# Fitting an antibody to a Bacillus DUF2691 protein

Acidic side chains and greasy ones ask different things of a binder. Acids need polar partners to replace the water they lose, while aromatic and aliphatic groups favor close packing. Our site, on a DUF2691 domain-containing protein from Bacillus, mixes both across its strands and loops.

Target sequence: MRRGVSFEIPNRSGCFLSDVLKPIRISDYDWLLDGCEWYIVQHERLTDEELFPGDQNVVEGEALQTRLANTSYTIFADMKAFPKNQHPEQIETYGEFIKSDCRLVVLIADSCYASIYCKDQKQIGLLYRNAKACGFGHVEYITDENDARTGMHV

Starting antibody Fv: VH: EVQLVESGGDLVKPGGSLKLSCAASGFTIGKHWMSWVRQTPDKRLEWVATIRKGSSSAYYPDTVKGRFTISRDNAKNTLYLQMSSLKSEDTAMYYCTRHTYLPTEKSPDLYYWGQGTSVTVSS VL: NIMMTQSPSSLAVSAGEKVTMNCKSSQSLVRPFNGENSLAWYQQKPGQSPKLLIYWASTRASGVPDRFTGSGSGTDFTLTISSVQTEDLAVYYCHQNLIGTPSTFGGGTKLEIK

The predicted pose of the binder on its target:
Amino acid sequence: MRRGVSFEIPNRSGCFLSDVLKPIRISDYDWLLDGCEWYIVQHERLTDEELFPGDQNVVEGEALQTRLANTSYTIFADMKAFPKNQHPEQIETYGEFIKSDCRLVVLIADSCYASIYCKDQKQIGLLYRNAKACGFGHVEYITDENDARTGMHV
Amino acid sequence: EVQLVESGGDLVKPGGSLKLSCAASGFTIGKHWMSWVRQTPDKRLEWVATIRKGSSSAYYPDTVKGRFTISRDNAKNTLYLQMSSLKSEDTAMYYCTRHTYLPTEKSPDLYYWGQGTSVTVSS
Amino acid sequence: NIMMTQSPSSLAVSAGEKVTMNCKSSQSLVRPFNGENSLAWYQQKPGQSPKLLIYWASTRASGVPDRFTGSGSGTDFTLTISSVQTEDLAVYYCHQNLIGTPSTFGGGTKLEIK
């Protein structure tokens, strides 16, 4: 059973969160953010402005989509998509993910390593093909057999 | 003025438990990467635990993983290290530190160290 | 883990002499985004906590005298004290905090004044 997709994004500024989520209708969800370290880049310079302030942990998909249009540098991202008008709760394990209303988990670590977990098998295929089309490195499916992750965090 | 003050070090027996505290002032602890670093009697420095800003995600070396837990209380502006299953090799001076990890840091002197708190694990 | 090797383990010099000590990492410490080396030097005087001297391999921390100079890149790094003062008696540690790896310290270089 496929759980998601893993790949490597370039270690530089860009709009890579927007690129990795292209197959996803971001605006259809509310997003739980947790400990993201991502910064706006202006005039090719890194700024102190976070893509989202750290004290806002649930954001509407339209607001997220708008902010992702900014050029940014992402060091850590921890983003969980829930159907609108739910009460998002933090997900600790893959088992909790499966039992929850959460539809998608997006994890980026160390500016490069991306993992996207998704419940819909067709959507997993679209995310895989999108990552390949973007030219990202080491694009692989995450499966029940190869998943070594112990927690749904970065 | 940034200050870090550790407390809670003690003499404990092997297999025992101890909780260290680090009271921070002059900055908001939840907005920074925080670490514990220990210095053993032979003067070697060893990283022990890190907690990321704005997150409960924690990192440990294999030597303490499963036995030590770093946490913080943002309301009290305090960092903790819960130690269990203590061994004689855990004997050290324990320092609370703030690491610089962001390329946008305006002050390069964000590596603040407390005075340390001493832990001795002995029969 | 990135192994940090310092040499020499100790040295003794007279005040006014030039001192050089080395730190070698088992892999490159260059940060991908900005090209900076994730290497710092710390000074620990007897009875005191470590104090940051140099960060990003060559940038002096606030209040550090000009006689302290960091240099090198990649895997080979050097701390130089151009004219040693009696108050420079300390153990000097190199340290890497490259994102994505456990933070590690070198074993230290003890500087004694004759």

All structures here, and all gains, losses and ties, are computed rather than measured. HC and LC mark the binder's heavy and light chains, each numbered sequentially, and residues without either prefix belong to the target. Each trial modifies the baseline, the best design so far.

## 1. Does LC Pro32His weaken the predicted interaction?

Yes, it does. LC Pro32, in CDR-L1, packs against Asn11, and with histidine the complex has no reliable pose. Proline's compact, rigid ring may help shape this loop. The starting design remains the baseline.

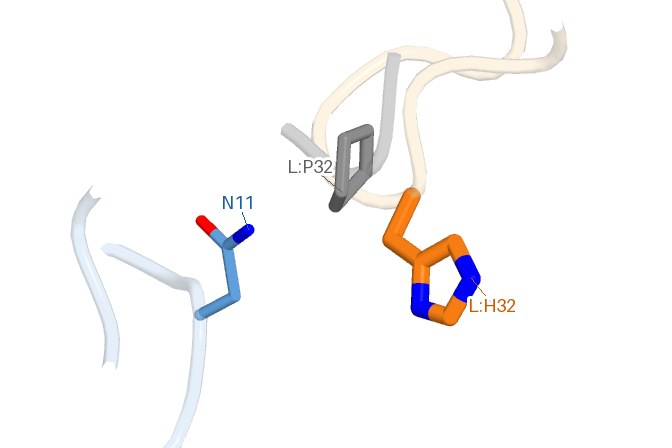
LC Pro32His laid onto the earlier pose near Asn11, with the old side chain gray, the new one orange and the target blue. Only one of the repeated predictions is pictured each time, with dashes for its possible hydrogen bonds; a bond that most other predictions lack is treated as absent in the text.

## 2. Is HC Ser55Thr with HC Pro103Gly and LC Phe33Leu an upgrade or a downgrade?

A predicted downgrade, so the baseline stays. HC Ser55 grazes Gly35 and Val154, HC Pro103 rests on Leu46, and LC Phe33 lies against Leu46 and Tyr73. The variant cannot be placed confidently, leaving the cause unresolved.

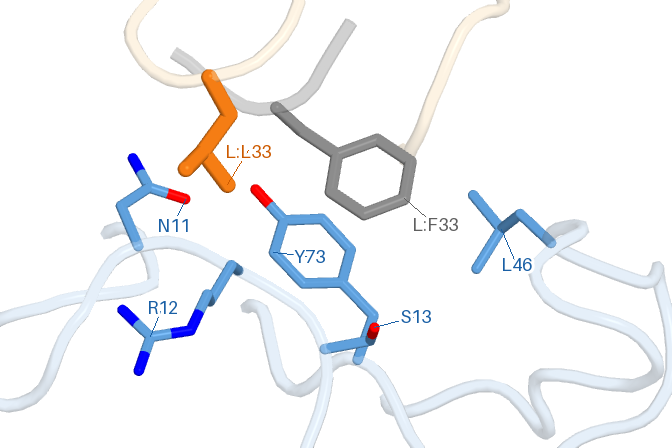
LC Phe33Leu laid onto the earlier pose near Leu46 and Tyr73.

## 3. Could HC Pro103Gly alone boost binding?

Yes, it likely does, and we keep it. Glycine gives up most of proline's contact with Leu46, but neighboring HC Leu102 now packs on Ile75. A more flexible CDR-H3 may settle better on this hydrophobic patch.

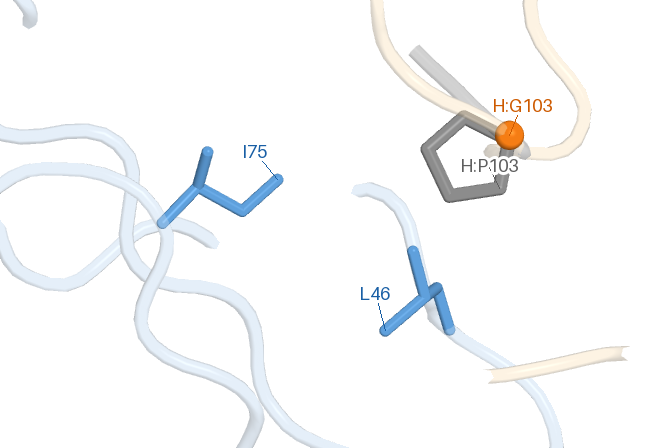
HC Pro103Gly with Leu46 and Ile75.

## 4. Does HC Arg52Gln cost us any predicted binding?

Yes, a great deal, and we drop it. In CDR-H2, HC Arg52 hydrogen-bonds to the backbones of Gly35 and Val154 while lying against Phe76. The glutamine variant has no dependable pose, plausibly because a shorter, neutral side chain cannot bridge those partners.

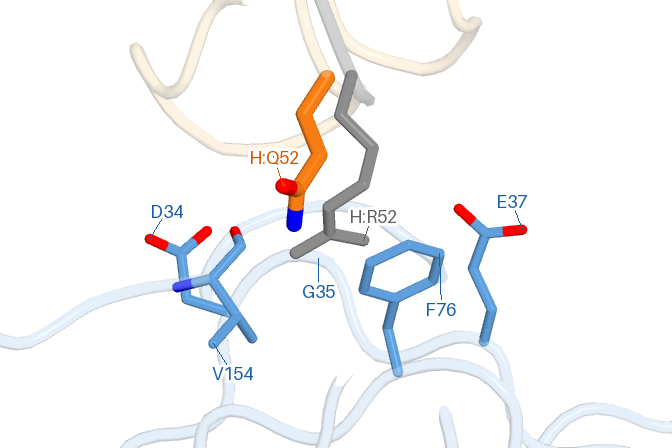
HC Arg52Gln laid onto the earlier pose near Gly35, Phe76 and Val154.

## 5. Do HC Gly30Arg, HC Glu105Tyr and LC Asn34Leu weaken the interaction?

No, the modelled interaction tightens greatly, giving a new baseline. HC Gly30 and LC Asn34 had no stable contacts. Now HC Arg30, in CDR-H1, forms a salt bridge with Asp34 and a hydrogen bond with Gln56, while LC Leu34 packs on Leu46 and Tyr73. HC Tyr105 trades glutamate's salt bridge to Arg45 for packing on Tyr39 and Leu46.

Elsewhere, CDR-H2 gains packing on His153 and Val154, though some contacts go, including HC Lys53's salt bridge to Glu50. Matching charge to acid and grease to grease probably helps, but no single change can take the credit.

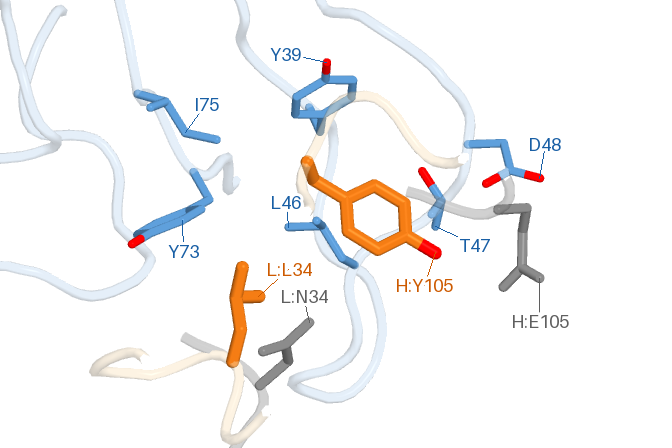
HC Glu105Tyr and LC Asn34Leu near Tyr39, Leu46 and Tyr73, with the old binder laid onto the new pose.

## 6. Is HC Tyr59Leu an upgrade or a downgrade?

A computed downgrade, which we discard. HC Tyr59 only brushes Phe76 and Val154, and leucine makes no lasting contact, while HC Ser55 gains a backbone hydrogen bond to Asp34. These small shifts do not readily explain the loss.

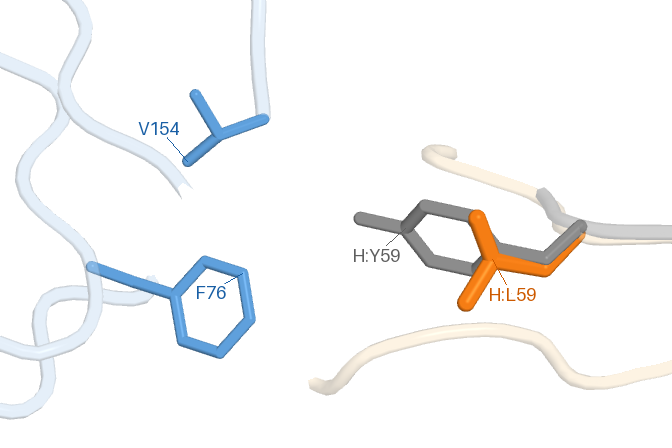
HC Tyr59Leu with Phe76 and Val154.

## 7. Could HC Ser55Leu, HC Ser57Asn and HC Tyr59Met boost binding?

No, they likely reduce it sharply, so the baseline stands. HC Leu55 loses serine's hydrogen bond to Asp78 and packing on His153, instead touching Gln90 and bonding through its backbone to Asp34 and His153. HC Asn57 still bonds to His153 and Val154, but its packing shifts from the valine to the histidine. HC Met59 finds no partner. Larger residues at HC 55 and 57 may distort a close fit.

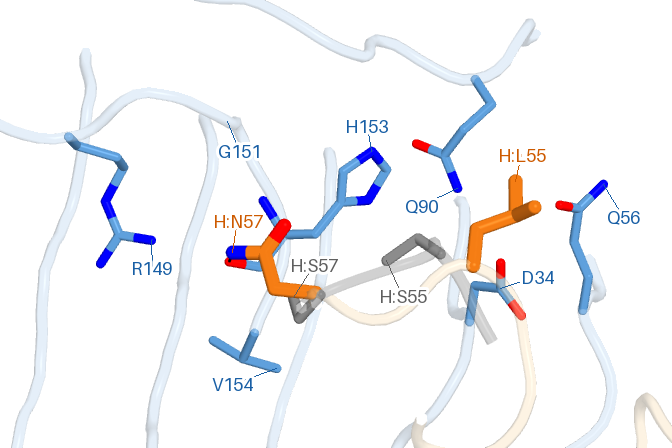
HC Ser55Leu and HC Ser57Asn near Asp34, Gln90, His153 and Val154.

## 8. Do HC Arg52Lys, HC Ser57Val and HC Thr104Asn cost us anything?

Yes, much predicted binding is lost, along with any trustworthy pose, and we keep none of them. HC Arg52 here also salt-bridges Glu37, and lysine retains the charge without the flat, multi-donor guanidinium group. Valine lacks the hydroxyl of HC Ser57, which bonds to His153 and Val154. HC Thr104 only skims Ile75, so the CDR-H2 changes are the likelier causes.

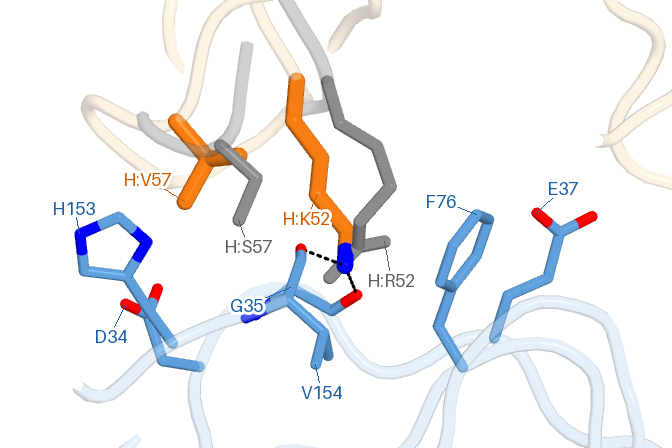
HC Arg52Lys and HC Ser57Val near Glu37, Phe76, His153 and Val154.

## 9. Do HC Ser56Met, LC Pro32Ile and LC Ile99Met weaken the interaction?

Yes, the predicted weakening is severe, and the baseline is unchanged. HC Met56 packs on His153, which serine only grazed, and LC Ile32 keeps proline's faint touch on Asn11. In CDR-L3, LC Met99 swaps isoleucine's packing on Phe76 for Asp110, arguably a poorer partner for a nonpolar group. HC Arg30 also loses its bond to Gln56.

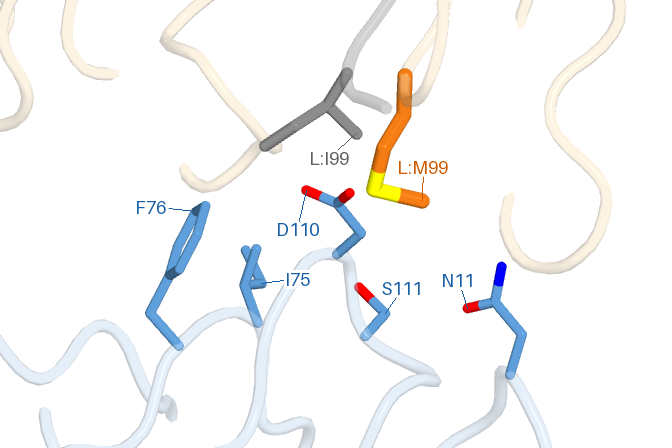
LC Ile99Met near Ile75, Phe76 and Asp110.

## 10. Is LC Pro32Thr with LC Phe33Asn and LC Leu34Ile an upgrade or a downgrade?

A large predicted downgrade, so we move on without it. LC Thr32 loses proline's light contacts. LC Asn33 replaces ring packing on Arg12, Ser13 and Tyr73 with hydrogen bonds to Asn11 and Tyr73. LC Ile34 loses Leu46 and scarcely reaches Tyr73. The new polar contacts, including a salt bridge from HC Lys106 to Asp48, apparently cannot repay the lost packing.

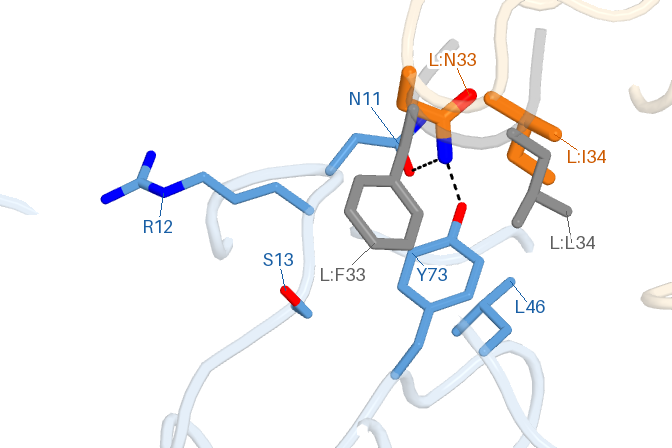
LC Phe33Asn and LC Leu34Ile near Asn11, Leu46 and Tyr73.

## 11. Could HC Tyr105Gly boost binding?

No, binding likely stays level, and tyrosine remains. Packing on Tyr39 and Leu46 disappears, as do HC Arg30's bond to Gln56 and HC Ser55's packing on His153, while HC Ser56 gains a hydrogen bond to Glu92. The ring seems dispensable, suggesting that its packing was not the main source of the gain in trial 5.

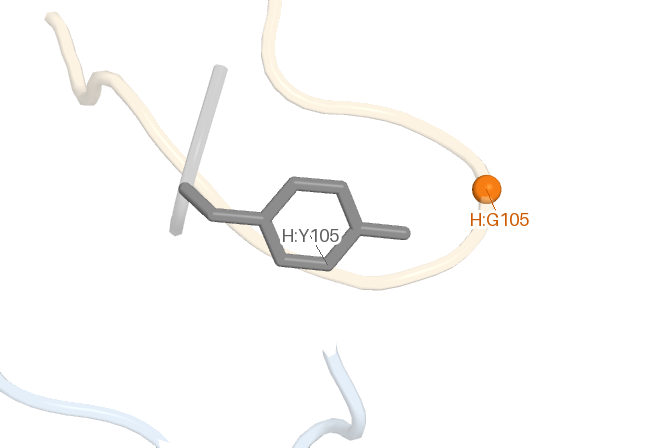
HC Tyr105Gly, with the old binder laid onto the new pose and no target residue close enough to draw.

## 12. Do HC Arg52Asn, HC Ser55Asn, HC Tyr59Trp and LC Phe33Trp cost us anything?

Yes, predicted binding falls steeply, and we reject the set. No convincing pose emerges. Short, neutral asparagine probably cannot reproduce HC Arg52's bonds to Gly35, Glu37 and Val154, but the other changes all add bulk and could contribute.

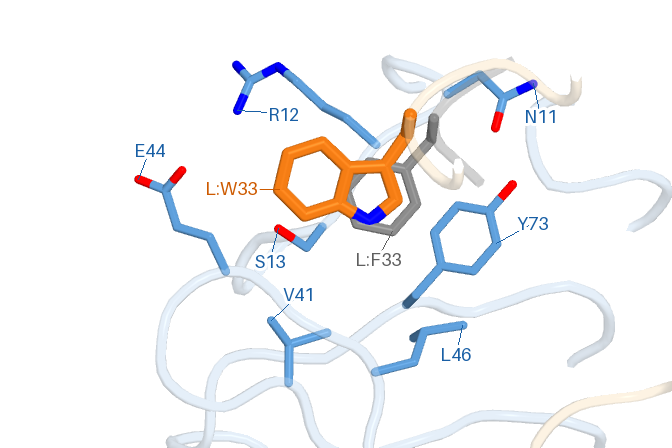
LC Phe33Trp near Arg12, Ser13 and Tyr73.

## 13. Does HC Ser55Arg weaken the interaction?

Yes, the modelled interaction weakens, so serine stays. Arginine leaves Asp78 and His153 to pack on Asp34 and Gln90 and salt-bridge Glu92. HC Lys53 even regains its salt bridge to Glu50. A small residue's close fit seems to matter more here than extra charge pairs.

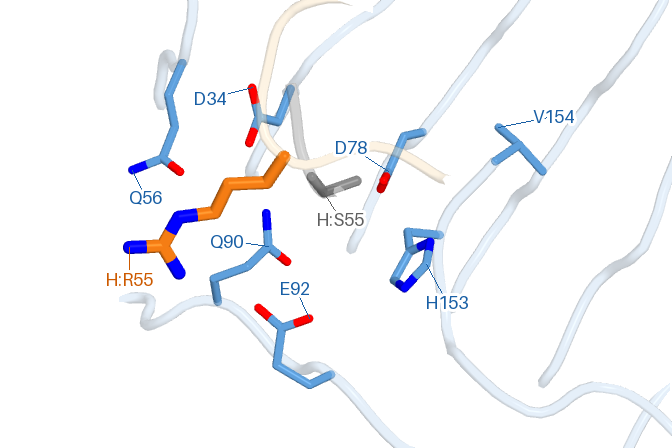
HC Ser55Arg near Asp78, Gln90, Glu92 and His153.

## 14. Is HC Arg52Lys with HC Gly54Gln and LC Phe33Tyr an upgrade or a downgrade?

A major predicted downgrade with no reliable pose, leaving the baseline intact. Glutamine adds bulk where HC Gly54 skims Asp34 and Gly35, and tyrosine adds a hydroxyl to the ring that meets Tyr73. Either could hurt, but losing HC Arg52 again is the leading suspect.

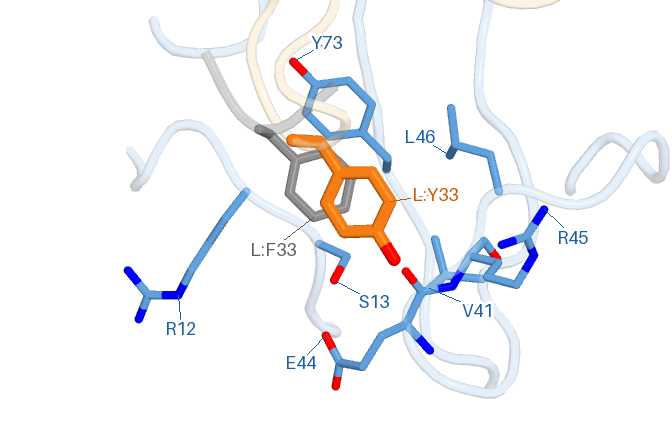
LC Phe33Tyr near Arg12, Ser13 and Tyr73.

## 15. Could HC Ile29Val, HC Trp33Thr, HC His99Met and LC Arg31Glu boost binding?

Yes, they likely do, and all are carried forward. HC Trp33 hydrogen-bonded to Glu37 and packed on it and Phe76, whereas threonine hardly reaches Glu37. HC 29 and 99 make no stable target contact before or after, and LC Glu31 loses arginine's glancing touch on Ile75.

Elsewhere, LC Phe33 gains Val41 and LC Ile99 gains Ile75, while HC Tyr105 leaves Leu46. The changed residues' own contacts do not explain the improvement, which may come from the loops resettling.

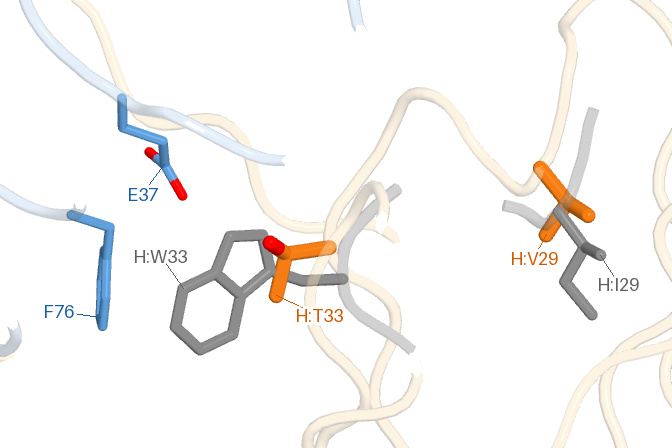
HC Trp33Thr and HC Ile29Val, with Glu37 and Phe76.

## 16. Does HC Lys31Arg cost us anything?

No, predicted binding holds about level, and lysine stays. Arginine keeps the packing on Asp55 and adds a salt bridge, while HC Tyr105 picks up Tyr39 and LC Phe33 picks up Leu46. Perhaps the new charge pair only repays the cost of displacing water.

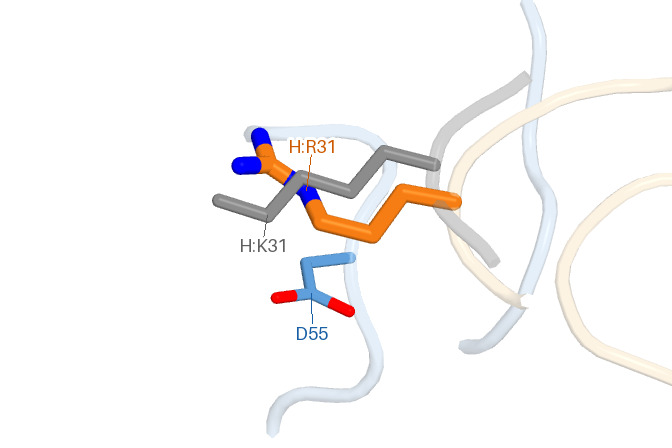
HC Lys31Arg with Asp55.

## What this target wants

The best design comes from trial 15, with a confidently modelled interface and far better predicted binding than the start. It carries HC Ile29Val, Gly30Arg, Trp33Thr, His99Met, Pro103Gly and Glu105Tyr, plus LC Arg31Glu and Asn34Leu.

Final sequence: VH: EVQLVESGGDLVKPGGSLKLSCAASGFTVRKHTMSWVRQTPDKRLEWVATIRKGSSSAYYPDTVKGRFTISRDNAKNTLYLQMSSLKSEDTAMYYCTRMTYLGTYKSPDLYYWGQGTSVTVSS VL: NIMMTQSPSSLAVSAGEKVTMNCKSSQSLVEPFLGENSLAWYQQKPGQSPKLLIYWASTRASGVPDRFTGSGSGTDFTLTISSVQTEDLAVYYCHQNLIGTPSTFGGGTKLEIK

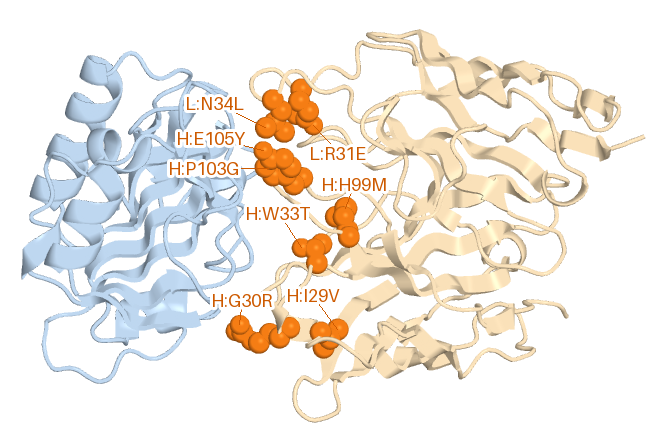
The final complex, with the target pale blue, the binder pale orange and the changed side chains as orange spheres.

Above all, the predictions favor arginine at HC 52, linking Glu37, Phe76 and the backbones of Gly35 and Val154. Every variant replacing it loses its pose, even with lysine. Around it they favor small serines at HC 55 and 57 against His153 and Val154, tyrosine at HC 59, and basic residues at HC 30, 31 and 53 facing Asp34, Asp55 and Glu37. In CDR-H3, glycine is preferred to proline at HC 103, while the ring at HC 105 appears optional.

On the light chain they favor nonpolar packing: LC Pro32 on Asn11, LC Phe33 and LC Leu34 around Val41, Leu46 and Tyr73, and LC Ile99 on Ile75, although most of that evidence comes from combined changes. They argue against enlarging HC 55, trading CDR-L1 packing for hydrogen bonds, or assuming that another salt bridge will help.